A nanobody against a histidine kinase from Rhodobacterales

The target is a histidine kinase from Rhodobacterales, or possibly one domain of it. The site is a helical surface where hydrophobic side chains lie beside several acidic ones.

Target sequence: MIDWNQVDELRSDMGDAFGEVVEVFLQEVDDALLRLSQQEVGPDMAADLHFLKGAALNLGFSSFAALCAEGETLANDGRAEQINLARVLGSYRDSRDAFLSGLARRAA

Starting nanobody: ELQLVESGGGLVQAGGSLTVSCAASGRGFSISILGWSRQAPGKERELVAVIDHLGSTNYADTVKGRFTISRDNAKNTLYLQMNSLKPEDTAMYYCAARLPWRDDYQYWGQGTQVTVSG

Co-folded model of the target and the binder:
Amino acid sequence: MIDWNQVDELRSDMGDAFGEVVEVFLQEVDDALLRLSQQEVGPDMAADLHFLKGAALNLGFSSFAALCAEGETLANDGRAEQINLARVLGSYRDSRDAFLSGLARRAA
Amino acid sequence: ELQLVESGGGLVQAGGSLTVSCAASGRGFSISILGWSRQAPGKERELVAVIDHLGSTNYADTVKGRFTISRDNAKNTLYLQMNSLKPEDTAMYYCAARLPWRDDYQYWGQGTQVTVSG
């Protein structure tokens, strides 16, 4: 679900700014998911799914990234109606909760 | 969204100095990797200076020793101090920013023209 080696690498690179990185990341993902939930089903979903995939990979949200990649492929192939948006949103929620819990445990 | 506005360009004699600035508004400046790119007419855009969120810098060989990039996170401002300017430095100078999880620079200013006459 979470690639903690990737998270640890990012934390080392960001230093004291890591908390702001997490805040900005979560906001950007929340905004993109809101856009996805509000737009009509169709190929235009591919752009937000592409962004979500890239952002998720960089912060180690590996399970969420895989679902975003599947959705991007479906949108680009003209099969956007097969995208399971509820599953994408659920995976993000589960990943975010695991990430925040893991950060809190590692800080203690 | 992070918005970037350059200023401080102008006409300067060869051997002179000039500072260009980039004012940022919005969110994410202090965590961003920032850079200055330049483009002369008919040439490809060239990334000349980069500064990361920790203040570590890199320069293109063509400007190393003459240009200094710096950032002031409290003022959301990026600077490029250009010394010993040459006619070859004549270009439109662009401020750029990327978030750590992005592969390329995602925010760009409109540019400020620097013209160096001999």
């Amino acid at each position: 679900m979470i690639d903690w080696n990737q998270v640890d690498e990012l934390r080392s690179d960001m230093g004291d700014a890591f908390g702001e990185v997490v805040e900005v990341f979560l906001q950007e993902v929340d905004d993109a998911l809101l856009r996805l939930s509000q737009q009509e089903v169709g190929p235009d979903m591919a752009a937000d799914l592409h962004f979500l995939k890239g952002a998720a990979l960089n912060l180690g949200f590996s399970s969420f990234a895989a679902l975003c990649a599947e959705g991007e492929t479906l949108a680009n192939d003209g099969r956007a109606e097969q995208i399971n948006l509820a599953r994408v949103l659920g995976s993000y929620r589960d990943s975010r909760d695991a990430f925040l819990s893991g950060l809190a445990r590692r800080a203690a | 969204e992070l918005q970037l506005v350059e200023s401080g360009g102008g006409l300067v004699q060869a051997g002179g100095s000039l500072t260009v600035s980039c004012a940022a508004s919005g969110r994410g400046f202090s965590i961003s990797i920032l850079g200055w790119s330049r483009q002369a007419p008919g040439k490809e855009r060239e990334l000349v200076a980069v500064i990361d969120h920790l203040g570590s810098t890199n320069y293109a060989d063509t400007v190393k020793g003459r240009f200094t990039i710096s950032r002031d996170n409290a003022k959301n401002t990026l600077y490029l101090q250009m010394n010993s300017l040459k006619p070859e430095d004549t270009a439109m100078y662009y401020c750029a920013a990327r978030l750590p999880w992005r592969d390329d620079y995602q925010y760009w200013g409109q540019g400020t023209q620097v013209t160096v006459s001999g």

Every structure and binding effect described here is computed rather than measured. Residues are numbered sequentially along each chain, not by an antibody scheme, and every swap is in the binder.

The first step makes L54K+L99Y, in the loops CDR2 and CDR3. The starting design has no reliable pose, so neither leucine has assignable contacts. Once the swaps are made, the predicted interaction is strengthened, and both are kept. K54 forms a salt bridge with target D13, and Y99 rests against target V24 and E28. Either anchor could help settle the binder.

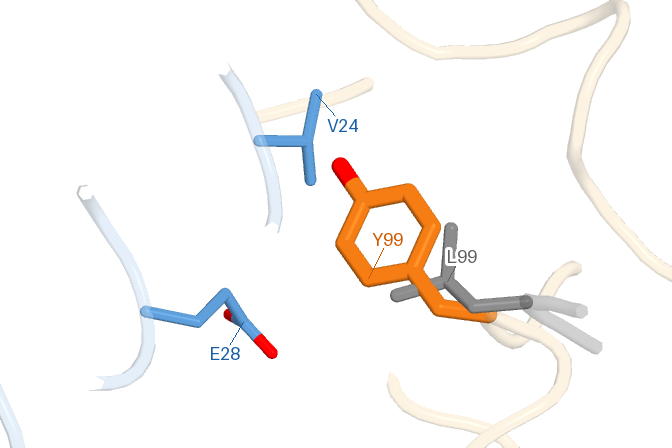
L99Y beside target V24 and E28, with the old side chain gray, the new one orange and target residues blue. The close-ups each come from a single predicted structure, whose polar contacts are dashed; the text goes by what most predictions agree on, which may be fewer bonds.

Next comes S30K+D103T. S30, in CDR1, hydrogen-bonds to target E20, while D103, in CDR3, has no lasting contact. The model says the interface is about as strong as before, and neither swap is adopted. K30 only grazes target A17 and E20, and T103 finds no partner. A positive charge apparently adds little just by lying near an acid.

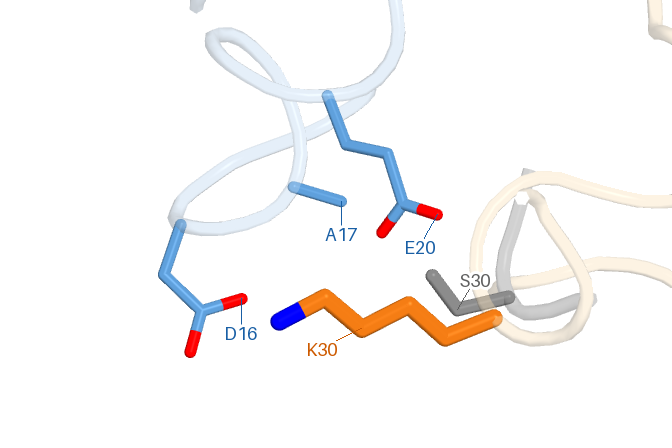
S30K with target D16, A17 and E20.

N58D+Y99D changes binder N58, which has no steady contact, and the tyrosine lying on target V24 and E28. The pair is flagged as probably far looser than the best design so far, and is dropped. No dependable pose remains. Lost packing and repulsion from an acidic site are both plausible causes.

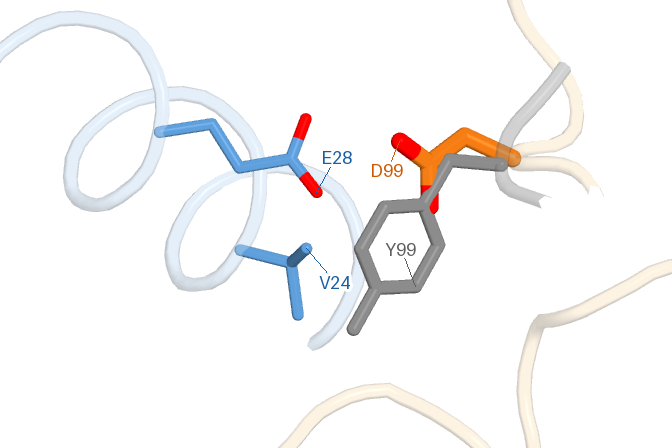
Y99D with target V24 and E28.

S30E+D103S again replaces the serine bonded to target E20 and the unengaged aspartate. Under these swaps, predicted affinity hardly moves, and they are set aside. E30 sits near the like charge of target E20, S103 stays free, and binder H53 gains contact with target D13. That gain may offset some repulsion.

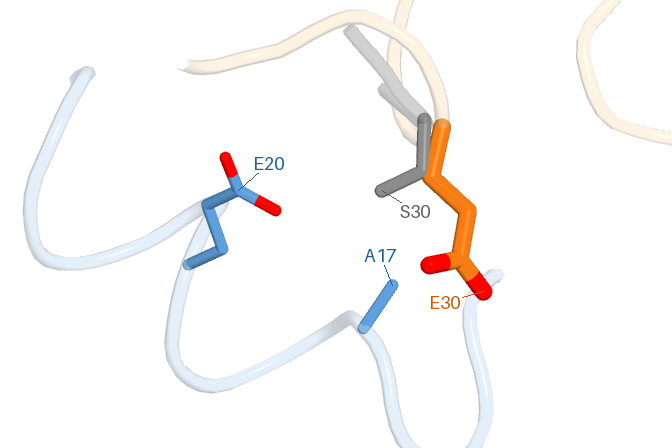
S30E with target A17 and E20.

Y99F+Y107W alters the tyrosine on target V24 and E28 and another that just brushes E28. Introducing the pair lowers predicted affinity, so both tyrosines stay. The pose becomes uncertain, leaving no contacts to show whether the missing hydroxyl or the bulkier tryptophan matters.

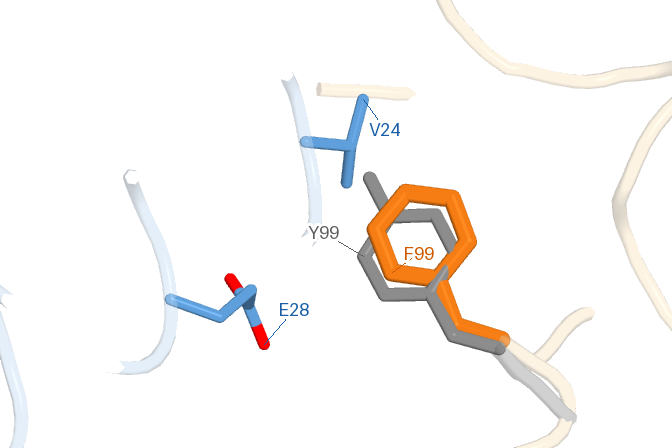
Y99F with target V24 and E28.

In R102K+D103Y, the original arginine forms a salt bridge with target E28 and leans on target F51, while D103 has no stable partner. Once the swaps are made, the modelled interaction is undermined, and they are discarded. The binder cannot be placed reliably. Lysine keeps the charge but may be a poor substitute for arginine's flat guanidinium group, though the new tyrosine could also be responsible.

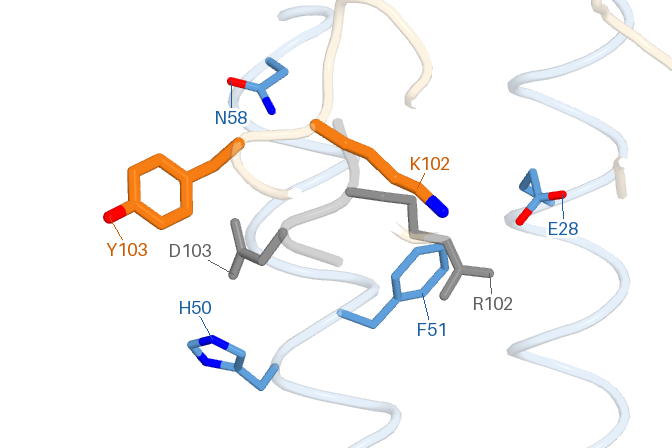
R102K+D103Y with target E28, H50, F51 and N58.

Y99G+Y107P removes the ring on target V24 and E28, along with the ring skimming E28. The model says this weakens the interface, and the pair is not kept. No clear pose emerges. Glycine loosens a backbone and proline constrains it, so the loop may lose its shape as well as its packing.

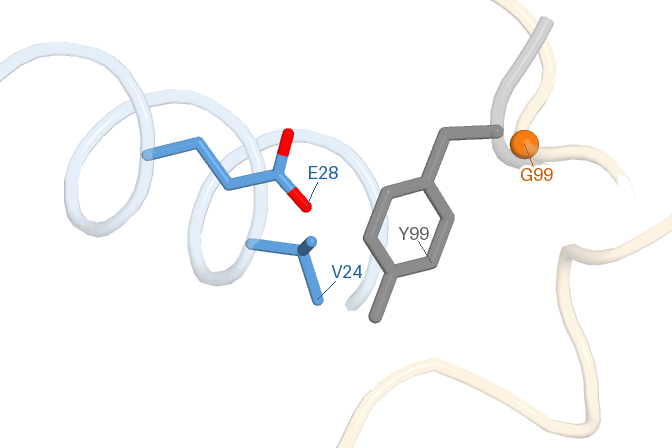
Y99G with target V24 and E28.

R27K+P100F follows. Binder R27 pairs with target E23 and lies against target V24, while P100 scarcely reaches target M14. This variant is flagged as probably much tighter and becomes the best design so far. F100 nestles against target L10, V21, N58 and L59. K27 keeps the salt bridge, although binder S30 loses its hydrogen bond to target E20. Burying a ring in this largely hydrophobic patch is the likely gain, but the swaps are not tested separately.

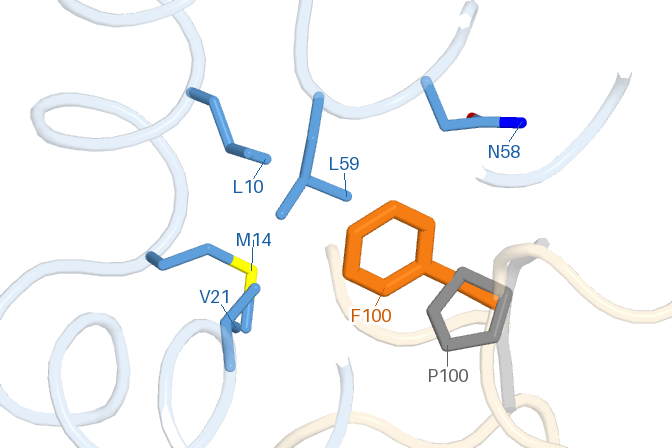
P100F with target L10, M14, V21, N58 and L59.

Before S30A+D103E, S30 lightly touches target M14, A17 and E20, and D103 now hydrogen-bonds to target H50. Under these swaps, computed affinity moves upward, and both are carried forward. A30 makes the same light contacts, while E103 keeps the hydrogen bond and also lies against target H50. Glutamate's extra reach may help, as may shedding a serine hydroxyl that no longer bonds to the target.

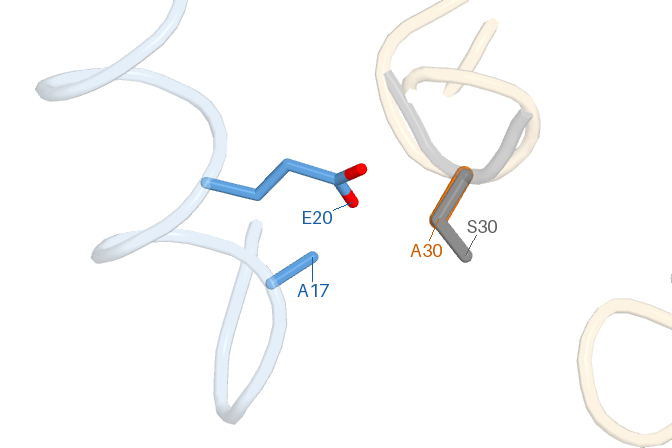
S30A with target A17 and E20.

A30M+R102N replaces that lightly touching alanine and the arginine on target E28 and F51. Introducing them sharply lowers predicted affinity, and they are rejected. M30 contacts target A17 and N102 retains target F51, but the salt bridge is gone. Binder I31, F100 and W101 also lose contacts with target E20, L59 and E28, respectively, which suggests a disturbance across the interface.

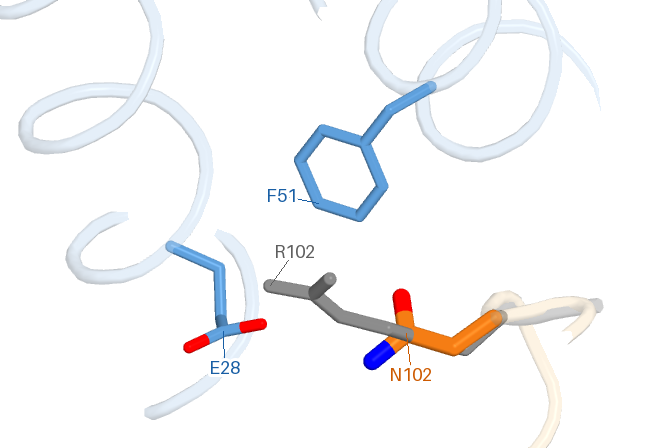
R102N with target E28 and F51.

Y99H+F100N changes the tyrosine on target V24 and E28 and the phenylalanine on target L10, V21, N58 and L59. Once this is done, the predicted interaction is badly undermined, so the earlier residues stay. H99 still meets target V24 and hydrogen-bonds to E28, which binder W101 now also presses against. N100, however, only brushes target N58. Emptying the hydrophobic patch probably outweighs the new contacts.

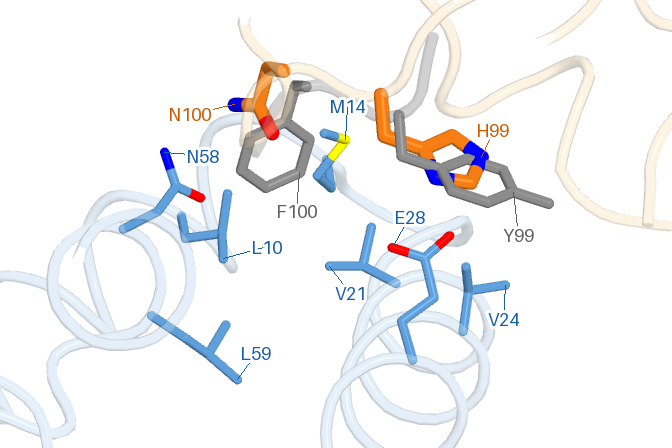
Y99H+F100N with target L10, M14, V21, V24, E28, N58 and L59.

In K27R+Y99S, the lysine lies along target E20, E23 and V24, bridging to E23, and the tyrosine covers target V24 and E28. The model says the pair weakens the interface, and it is dropped. R27 reproduces the lysine's contacts, while S99 trades packing for a hydrogen bond to target E28. Binder Q106 also bonds to that glutamate, W101 gains packing with target E28 and L59, and F100 loses L59. The rearrangement seems not to repay the missing bulk.

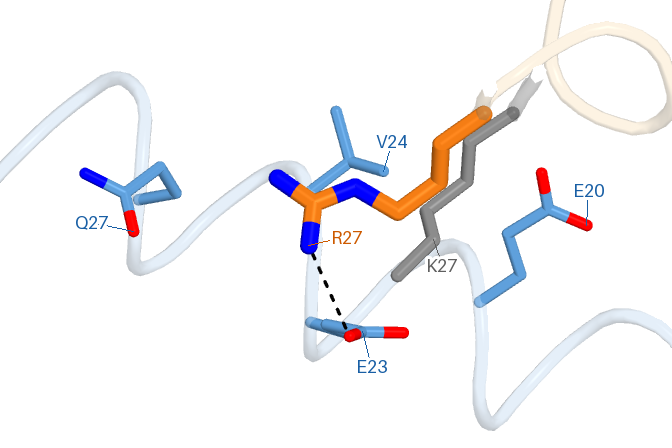
K27R with target E20, E23, V24 and Q27.

K27R+Y99L starts from the same two residues and contacts. It is flagged as probably indistinguishable from the best design so far, which stands. R27 keeps the bridge to target E23, and L99 covers target V24 and E28. Only binder position 99 differs from the previous step, so leucine outperforms serine here, probably because it preserves the packing.

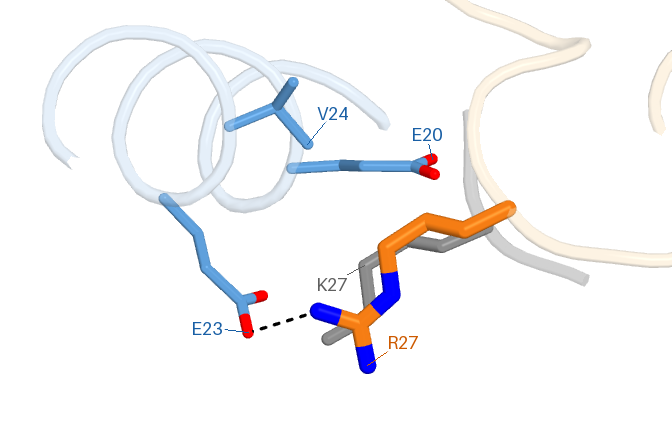
K27R with target E20, E23 and V24.

A30G+Y99N trims the alanine near target M14, A17 and E20 and replaces the tyrosine on target V24 and E28. Under these swaps, expected affinity moves steeply downward, and neither is kept. G30 grazes target M14 and A17. N99 hydrogen-bonds to target E28 but leaves V24, while binder W101 gains packing against E28. A polar bond again seems a poor exchange for packing, and glycine's flexibility may add to the cost.

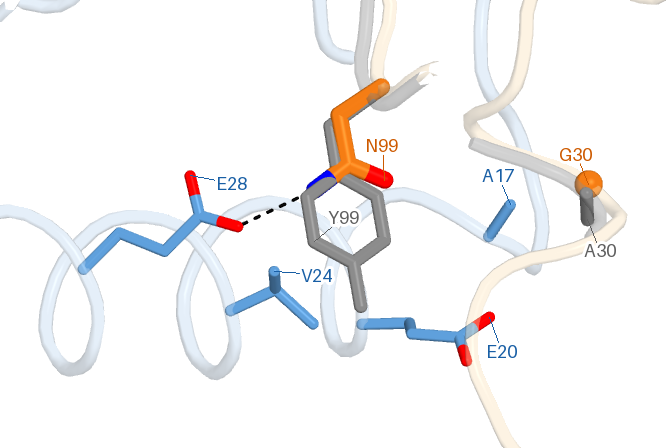
A30G+Y99N with target A17, E20, V24 and E28.

G28L+A30R enlarges binder G28, whose backbone hydrogen-bonds to target E20, and the lightly engaged A30. Introducing them lowers modelled affinity, and they are discarded. L28 meets target V24 but lacks the backbone bond. R30 bonds to the backbone of target D13 and M14 and rests on M14 and A17. Meanwhile binder K27 loses its bridge to target E23, and I31 its contact with target E20, so the added bulk may displace CDR1.

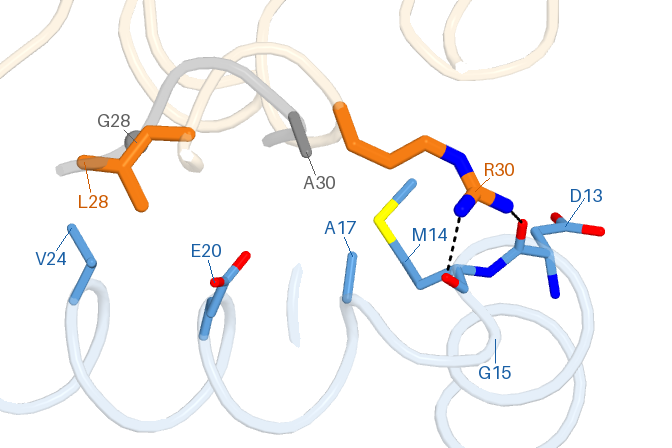
G28L+A30R with target D13, M14, G15, A17, E20 and V24.

K27H+W101T replaces the lysine paired with target E23 and a tryptophan that contacts target V24, F25, F51, A55 and N58 and hydrogen-bonds to E28. Once both swaps are made, the computed interaction is severely undermined, and they are rejected. No trustworthy pose survives. Threonine is probably too small to stand in for the indole, though losing the lysine's charge may contribute.

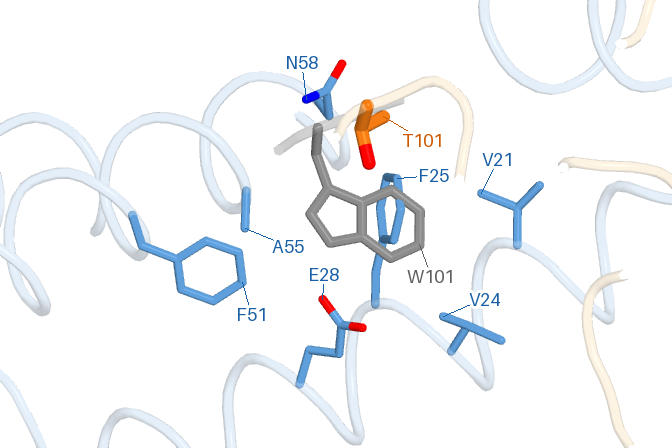
W101T with target V21, V24, F25, E28, F51, A55 and N58.

F100Y+R102H adds a hydroxyl to the ring on target L10, V21, N58 and L59 and replaces the arginine on target E28 and F51. The model says this greatly weakens the interface, and the pair is dropped. Y100 touches target M14, V21 and N58, hydrogen-bonding to N58, but leaves L10 and L59. H102 contacts target E28 and F51, with a hydrogen bond in place of the salt bridge. Poorer burial and lost charge pairing could each explain the result.

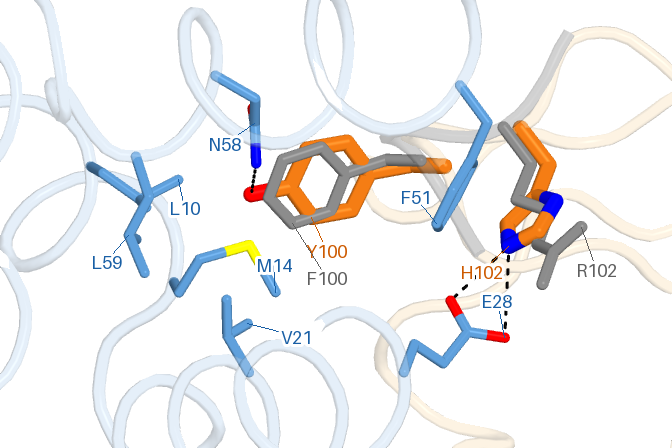
F100Y+R102H with target L10, M14, V21, E28, F51, N58 and L59.

G28R+A30I returns to the glycine bonded to target E20 and the alanine skimming target M14, A17 and E20. The pair is flagged as probably looser and is not adopted. R28 keeps the backbone bond, adds a salt bridge to target E20 and lies on E20 and V24, while I30 meets target A17. Binder K27 again loses its bridge to target E23, which may cost more than the additions return.

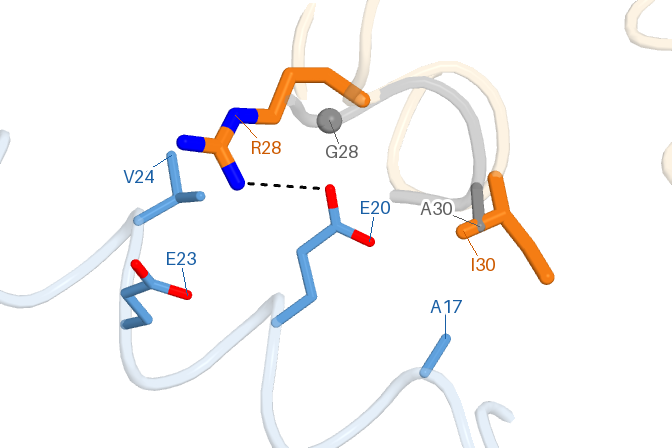
G28R+A30I with target A17, E20, E23 and V24.

The best design overall carries R27K+S30A+L54K+L99Y+P100F+D103E. It has a confidently modelled interface and is predicted to bind far better than the start.

Final sequence: ELQLVESGGGLVQAGGSLTVSCAASGKGFAISILGWSRQAPGKERELVAVIDHKGSTNYADTVKGRFTISRDNAKNTLYLQMNSLKPEDTAMYYCAARYFWREDYQYWGQGTQVTVSG

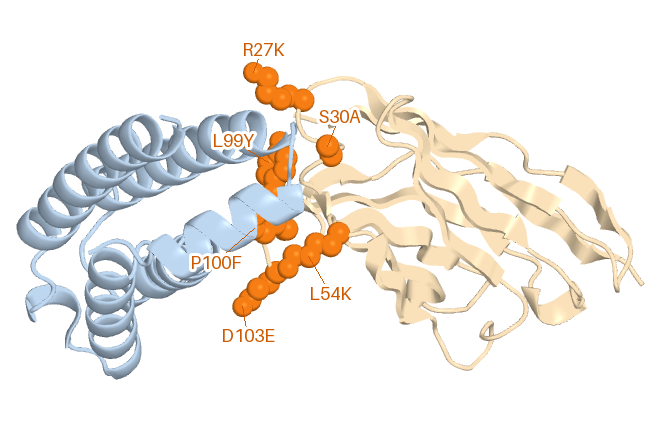
The final complex, with the target pale blue, the binder pale orange and side chains that differ from the start as orange spheres.

Against this target, the predictions favor a hydrophobic CDR3 core flanked by charge pairs. Binder F100 covers target L10, V21, N58 and L59, and W101 spans target V24, F25, F51 and A55. Binder position 99 needs a side chain that packs against target V24 and E28, as tyrosine or leucine does. Around this core, binder K27, K54 and R102 pair with target E23, D13 and E28, respectively, and arginine also appears acceptable at 27. Binder E103 engages target H50, while I31 and H53 rest on target M14.

The predictions also favor small residues at binder positions 28 and 30, since enlarging both costs the neighboring salt bridge. The changes to avoid, with the caution that all were made in pairs, are small or polar replacements at binder positions 99 to 101 and loss of the arginine at 102. New hydrogen bonds at this site do not appear to compensate for lost packing or a broken salt bridge.